# Antibody Fv variants against a bacterial YCII-related domain

The target, from a bacterial YCII-related domain-containing protein: MRKLKLIWDFHGPDALKIAEHHEIHLKEYIKLEDLNINLTGCEVLSNNHSIAFLVVDEDQMKPIRDALKPHRGQIYSIA

The starting Fv: VH: QITLKESGPTLVKPTQTLTLTCTFSGFSLSTEALEVSWIRQPPGKALEWLALIWDNNRKFNNPSLKSRLTVTKDTSKNQVVLTMTNMDPVDTATYYCARIQWIVTLDYWGQGTLVTVSS VL: DIQMTQSPSSLSTSVGDRVTITCRASQGISKYLAWYQQKPGKAPKLLIYEASTLQSGVASRFSGSGSGTDFTFTISSLQPEDVATYFCQQSYSHSMTFGQGTKLEIK

In silico complex, binder last:
Amino acid sequence: MRKLKLIWDFHGPDALKIAEHHEIHLKEYIKLEDLNINLTGCEVLSNNHSIAFLVVDEDQMKPIRDALKPHRGQIYSIA
Amino acid sequence: QITLKESGPTLVKPTQTLTLTCTFSGFSLSTEALEVSWIRQPPGKALEWLALIWDNNRKFNNPSLKSRLTVTKDTSKNQVVLTMTNMDPVDTATYYCARIQWIVTLDYWGQGTLVTVSS
Amino acid sequence: DIQMTQSPSSLSTSVGDRVTITCRASQGISKYLAWYQQKPGKAPKLLIYEASTLQSGVASRFSGSGSGTDFTFTISSLQPEDVATYFCQQSYSHSMTFGQGTKLEIK
């Protein structure tokens, strides 16, 4: 099953704090919905741009996208 | 609101290296939305994907061209740069940069720049 | 790579007619298919993504359907401004590929 990375972008001087807080919400959503998902995270892209992300199986993508409304998505591959 | 613009030479000679720059505007630009694909279109022909670069500098090149292509990102200038070596007249095309938004869908395109390769 | 085959390669029809263009992928691509409109001398414009989802600001006469390998693009009632070349694109893999295009003209 192919995996997809769902991404939320945050801007400004507090972007990382906001992204970390959003990741906490992603983890709570996973727990609440009893989803078998174990990959979330944050990345700093620049001083004023950070992301939170959630990696999902492709067949789970649409209901999760509709519920959580990520800003963008990528094909996820382990490097 | 997002704008992309291609810039670079419009005429190159065979064997020369082409360098094209895609410049972004319309959002905070340090690394946001530097998910970019380069595509070309020979006159009257189909679009051909060249290369793409994601927000974490992960890169993918068209396998048929990959030894000729280099994609780099300059986040301080809000630019993505394509370098293509050993140009040939068959490489004459309009070159586009486009933003990747959702699973390699291209939602915003630059206006394109025609590059002619001839003696 | 995933080959995209469009049919027909050109089409001439009348204002108000229903236009149908098909696209076939050489392997299953689920719903990851986009449709673009390109007018002469212009960049392509995204019309439809994920096979059937209309891009914001695109007229409702445009629609798409399909999944797997067979996809259809429809203009319900052709307008004069719809004269263009239409391309499908698989958005399933990083190695994106495009159909050869369908040139649409008015009789």

The site centres on the target strand from Arg72 to Ile75, together with Leu4, Leu6 and a helical face bearing Glu58, Met61 and Arg65. Antibody residues are marked VH or VL, and unmarked residues are the target's. Numbering is sequential along each chain. All structures and binding outcomes here are computed predictions, not measurements.

## VH E32D

VH Glu32, in CDR-H1, rests against His11. With E32D, predicted binding stays put. The shorter acid leaves His11 and only grazes His49, so the original contact seems to matter little.

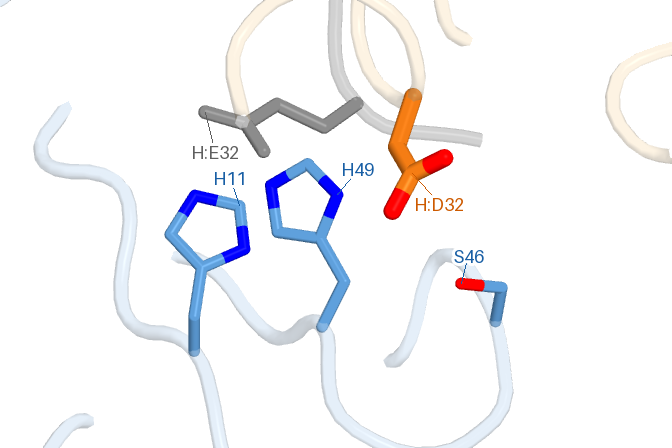
VH E32D, with the old side chain gray, the new one orange, and target His11, Ser46 and His49 blue. The close-ups each come from a single predicted structure, whose polar contacts are dashed; a bond that most other predictions lack is treated as absent in the text.

## VH E35S

VH Glu35 forms a salt bridge with Arg72 and a hydrogen bond with Gln74. Under E35S, modelled binding is essentially unaffected. Serine hardly reaches either partner, but new contacts may compensate: VH Ala33 meets Leu45 and His49, and VH Arg58 bonds to the Ser77 backbone.

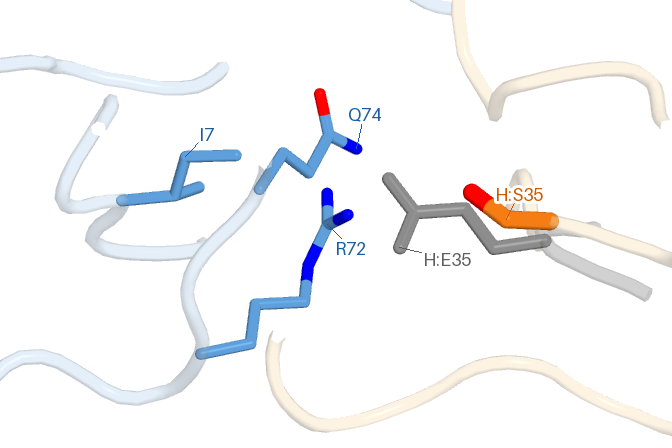
VH E35S with target Ile7, Arg72 and Gln74.

## VH Q101L

VH Gln101, in CDR-H3, only brushes Arg72. The model estimates that Q101L does not appreciably change binding. Leucine is just as peripheral, suggesting that neither side chain contributes much.

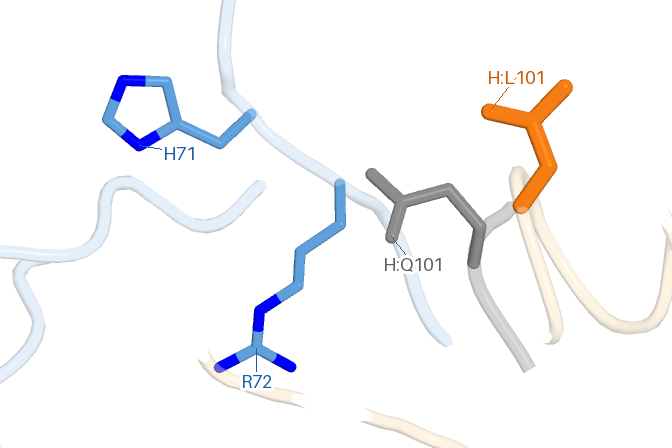
VH Q101L beside target His71 and Arg72.

## VH S30Y and VL S93Y

VH Ser30 skims Ser46, while VL Ser93 skims Arg2 and Ile75. If both become tyrosine, binding is expected to stay about the same. VH Tyr30 leans on His11 and VL Tyr93 remains marginal, so extra bulk here apparently buys little.

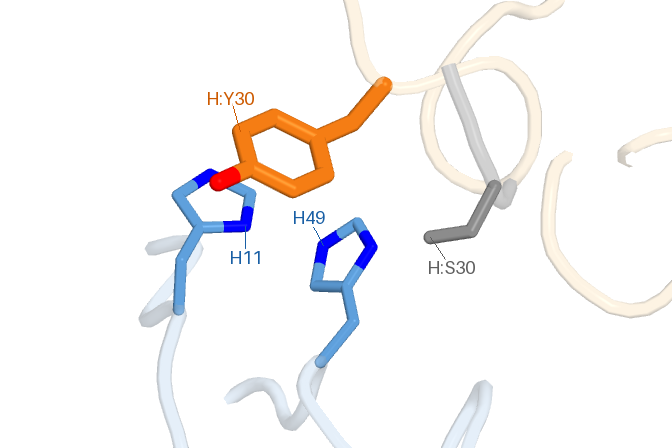
VH S30Y near target His11 and His49, with the old binder laid onto the new pose.

## VH S30T and VL Y32F

VH Ser30 has only its faint contact with Ser46, whereas VL Tyr32, in CDR-L1, lies against Glu58 and hydrogen-bonds to it. The S30T and Y32F variant probably binds as strongly as the parent sequence. VH Thr30 gains a hydrogen bond to His49, while VL Phe32 loses the Glu58 bond but adds packing on Leu4. These effects may cancel, or each may be small.

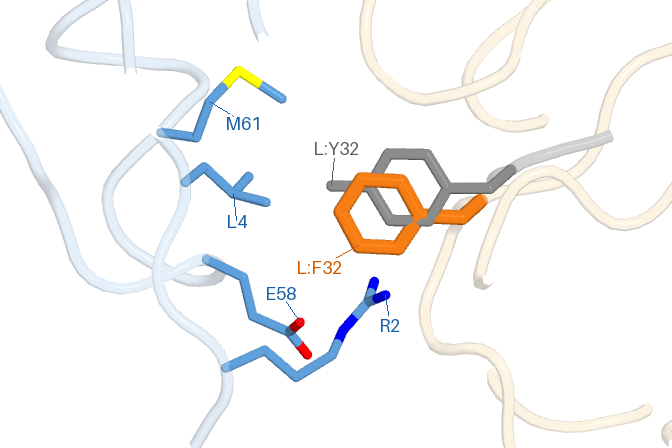
VL Y32F among target Arg2, Leu4, Glu58 and Met61.

## VH E35W

Tryptophan replaces VH Glu35, the partner of Arg72 and Gln74. Against the parent sequence, E35W is predicted to make a far poorer binder. No reliable pose emerges. Since serine is tolerated, crowding is a likelier cause than the lost charge.

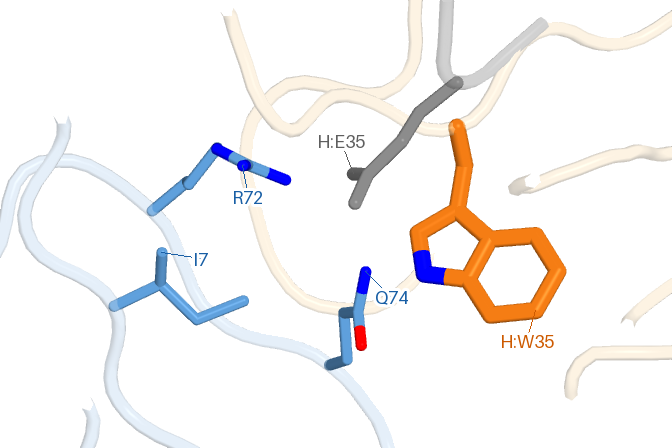
VH E35W laid onto the earlier design's pose, with target Ile7, Arg72 and Gln74.

## VL Y32W

This change enlarges the ring of VL Tyr32, which contacts Glu58. With Y32W, predicted binding goes up, and the variant becomes the parent sequence. The indole keeps a hydrogen bond to Glu58 and also covers Leu4 and Met61, although VH Trp102 gives up Met61. Tryptophan plausibly helps by combining a donor, which phenylalanine lacks, with more nonpolar surface than tyrosine offers.

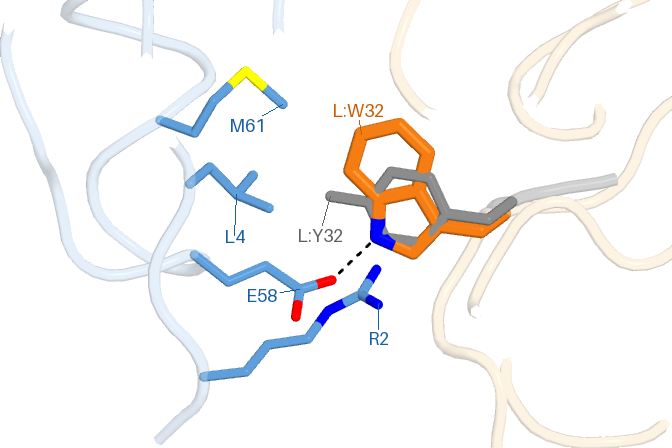
VL Y32W among target Arg2, Leu4, Glu58 and Met61.

## VH S30L

VH Ser30 now lies just within reach of His11. Under S30L, computed binding is much the same. Leucine merely grazes Asp9 and His11, probably burying too little surface to count.

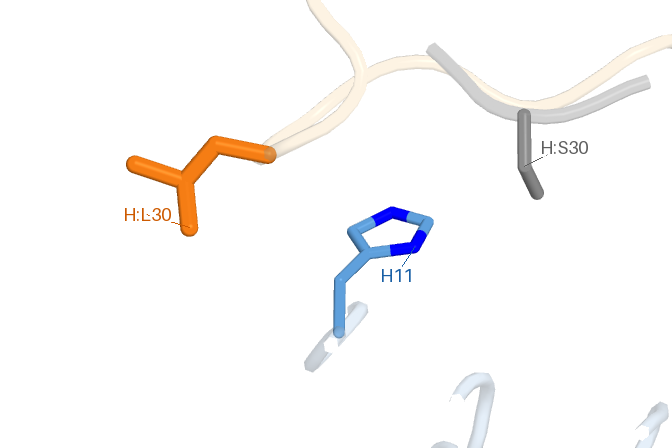
VH S30L near target His11, with the old binder laid onto the new pose.

## VH A33S and VH E35D

VH Ala33 sits loosely by Asp9, His49 and Arg72, and VH Glu35 engages Arg72 and Gln74. By the model's estimate, A33S with E35D leaves binding about level. VH Ser33 hydrogen-bonds to Arg72, and VH Asp35 preserves the salt bridge and the Gln74 bond. VH Gln101 gains a backbone bond to Gly73, but VH Trp102 loses Leu6, perhaps offsetting the gains.

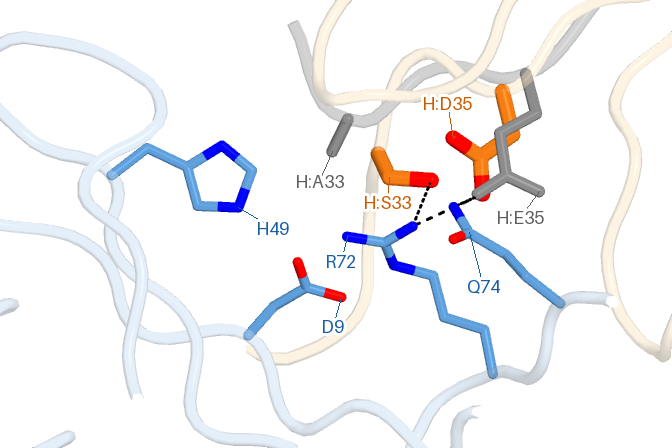
VH A33S and VH E35D with target Asp9, His49, Arg72 and Gln74.

## VH W54R

VH Trp54, in CDR-H2, lies across Gln74 and Ile75. If W54R is introduced, binding is expected to improve, and the change is carried forward. Arginine stays against Gln74 and hydrogen-bonds to the Ile75 backbone. Nearby, VH Gln101 gains a backbone bond to Gly73, while VH Glu35 loses its salt bridge. Removing the rigid indole may let the loops settle better along the strand.

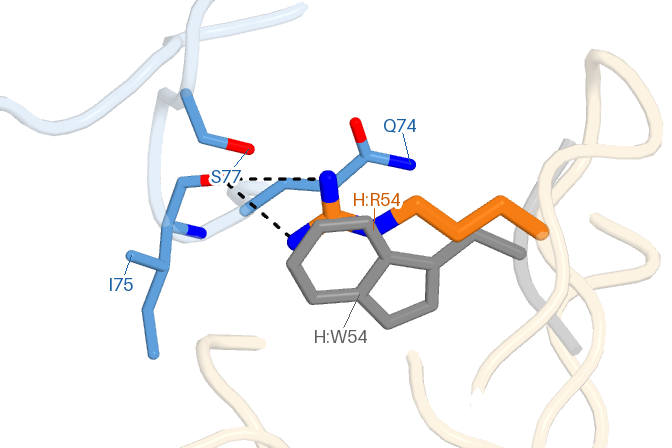
VH W54R beside target Gln74, Ile75 and Ser77.

## VH R58W

VH Arg58 hydrogen-bonds to the backbone and side chain of Ser77. The R58W variant probably binds far less strongly. Tryptophan merely rests on Ser77, and the bonds from VH Arg54 and VH Gln101 to the target backbone also disappear. Arginine's long, flexible donor side chain seems to secure this end of the interface.

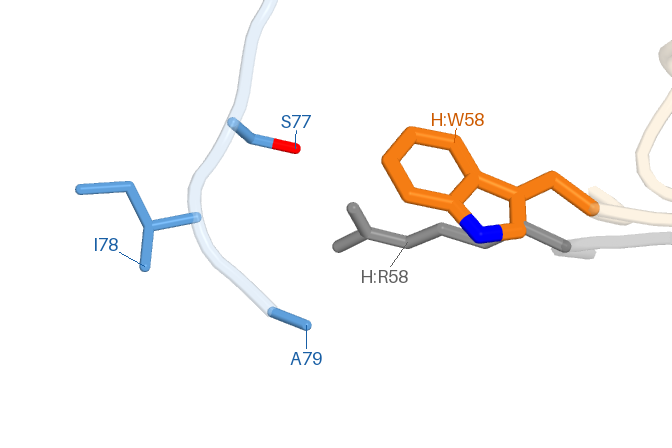
VH R58W with target Ser77, Ile78 and Ala79.

## VH D55L and VL Y92F

VH Asp55 forms a salt bridge with Arg72, hydrogen-bonds to Gln74 and touches Leu45. VL Tyr92 holds Arg2 through packing and a backbone hydrogen bond. Together, D55L and Y92F are predicted to give a much poorer binder than the parent sequence. VL Phe92 keeps its contacts, whereas VH Leu55 retains only Leu45. That points to the missing carboxylate, though neither change is tested alone.

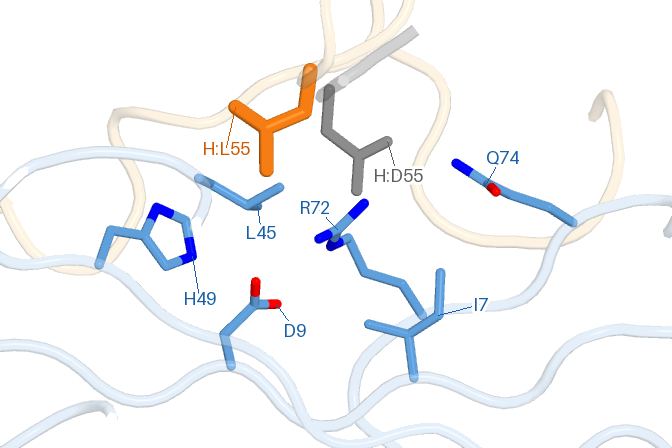
VH D55L with target residues including Leu45, Arg72 and Gln74.

## VH I103N

VH Ile103 nestles against Leu4, Gly73 and Gln74, pairing backbone to backbone with Gly73. With I103N, predicted binding drops sharply. Asparagine keeps the backbone bond but trades that packing for Ile75, and VH Trp102 loses Leu6. A polar amide is probably a poor match for this leucine patch.

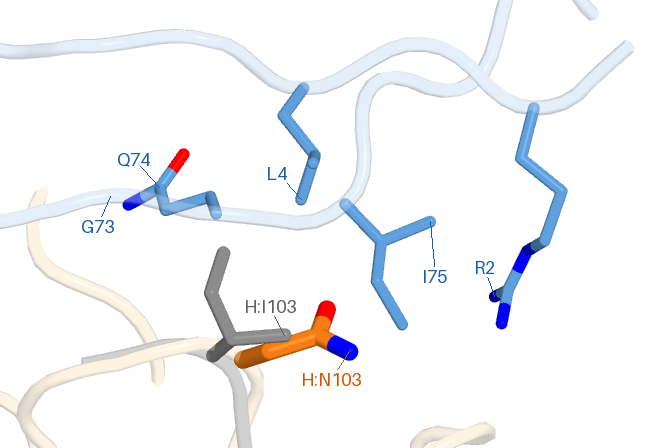
VH I103N with target Arg2, Leu4, Gly73, Gln74 and Ile75.

## VL E50R

VL Glu50, in CDR-L2, makes a salt bridge with Arg65. Under E50R, modelled binding is far worse. The new arginine touches Met61, but the bridge is gone, and a positive charge near Arg65 probably adds repulsion.

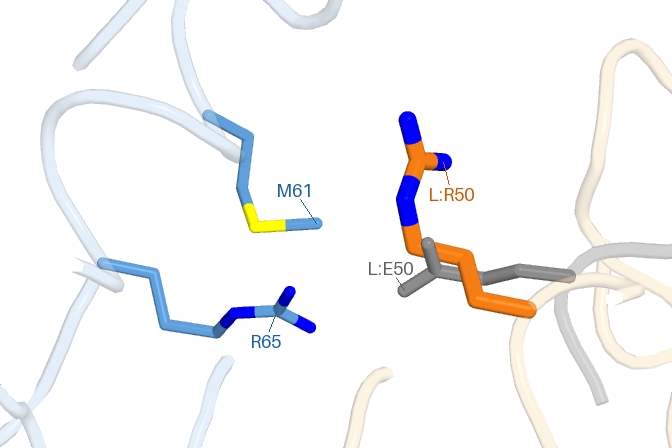
VL E50R beside target Met61 and Arg65.

## VH R54E and VH V104N

VH Arg54 contacts Gln74 and the Ile75 backbone, and VH Val104 sits against Ile75. The model estimates that R54E with V104N boosts binding, so both enter the parent sequence. Neither new residue makes much contact. However, VH Glu35 regains its Arg72 bridge, VH Arg58 bonds to the Ile75 backbone, and the VH Ser30 backbone bonds to His11. The benefit looks indirect and cannot be assigned to either change alone.

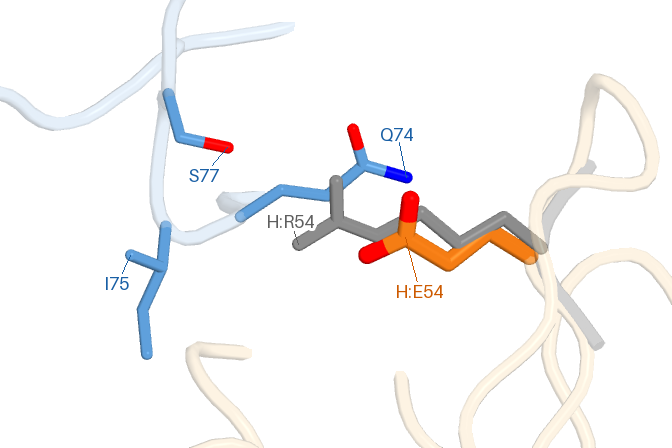
VH R54E beside target Gln74, Ile75 and Ser77.

## VH D55W and VH N56Y

VH Asp55 engages Leu45, Arg72 and Gln74, while VH Asn56 scarcely reaches Glu43 and Leu45. If D55W and N56Y are introduced, binding is expected to weaken greatly. The complex cannot be placed with confidence, so lost charge and added bulk are only plausible explanations.

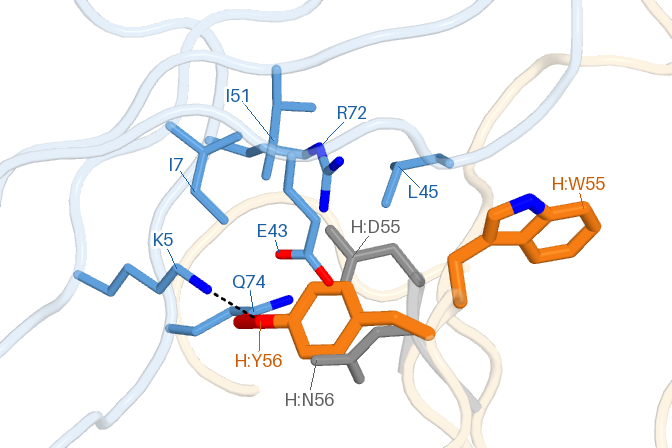
VH D55W and VH N56Y with target residues including Glu43, Leu45, Arg72 and Gln74.

## VH D55K

Here VH Asp55, paired with Arg72 and Gln74, changes on its own. The D55K variant probably binds much less strongly. Its pose is uncertain, but lysine would presumably be repelled by Arg72. Loss of the acid is common to every replacement tried here.

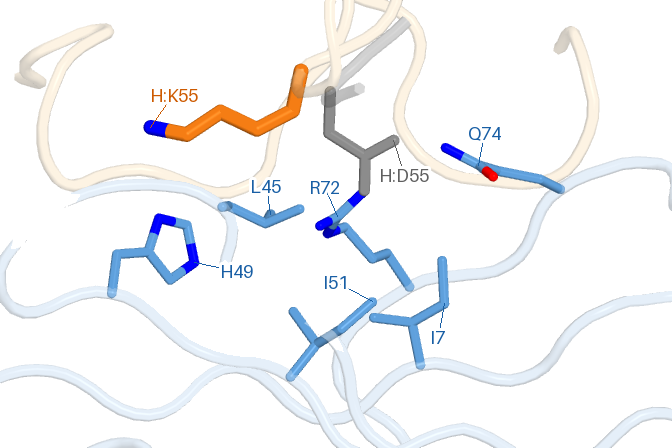
VH D55K with target residues including Leu45, Arg72 and Gln74.

## VH I103P and VL S93F

VH Ile103 supplies packing around Leu4 and a backbone bond to Gly73, while VL Ser93 only skirts Arg2 and Ile75. Against the parent sequence, I103P with S93F is predicted to leave a far poorer binder. There is no dependable pose to inspect. Proline lacks an amide hydrogen and could disrupt the backbone pairing, but the VL change may also contribute.

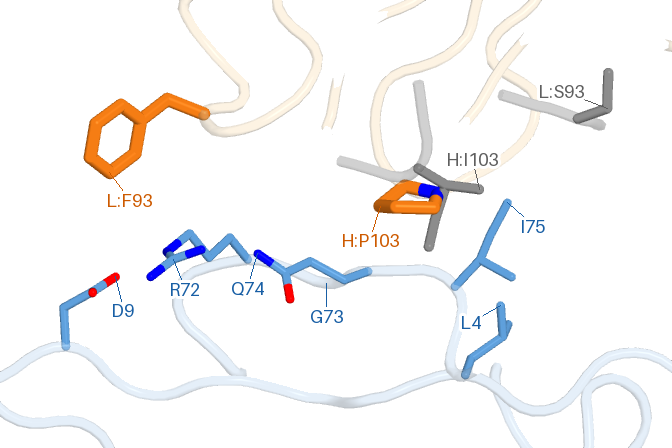
VH I103P and VL S93F with target residues including Leu4, Gly73 and Ile75.

## The design with VL Y32W, VH W54E and VH V104N

The best design overall carries VL Trp32, VH Glu54 (by way of arginine) and VH Asn104. It is predicted to bind far better than the start, with a confidently modelled interface.

Its sequence: VH: QITLKESGPTLVKPTQTLTLTCTFSGFSLSTEALEVSWIRQPPGKALEWLALIEDNNRKFNNPSLKSRLTVTKDTSKNQVVLTMTNMDPVDTATYYCARIQWINTLDYWGQGTLVTVSS VL: DIQMTQSPSSLSTSVGDRVTITCRASQGISKWLAWYQQKPGKAPKLLIYEASTLQSGVASRFSGSGSGTDFTFTISSLQPEDVATYFCQQSYSHSMTFGQGTKLEIK

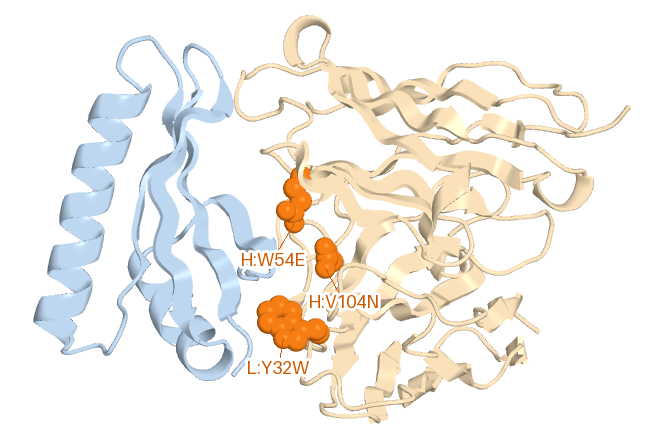
The final complex, with the target pale blue, the binder pale orange, and side chains that differ from the start as orange spheres.

## What this target wants

The predictions favor acids facing the target's arginines: VH Asp55 at Arg72 and VL Glu50 at Arg65. VH Glu35 also reaches Arg72 but can give way to serine, so not every salt bridge appears equally valuable.

Over Leu4, Leu6 and Met61, they favor large nonpolar side chains: VH Ile103, VL Trp32 with its hydrogen bond to Glu58, and VH Trp102, whose role is inferred from contacts alone. Along the strand, they favor backbone pairing of CDR-H3 with Gly73, and VH Arg58 as a donor to Ile75 and Ser77.

VH position 54 fares better without tryptophan, as arginine or as glutamate alongside VH Asn104. The changes tried at VH positions 30, 32 and 101 make little predicted difference. The models argue against removing the acid at VH 55, reversing the charge at VL 50, putting tryptophan at VH 35 or 58, and placing asparagine, or probably proline, at VH 103.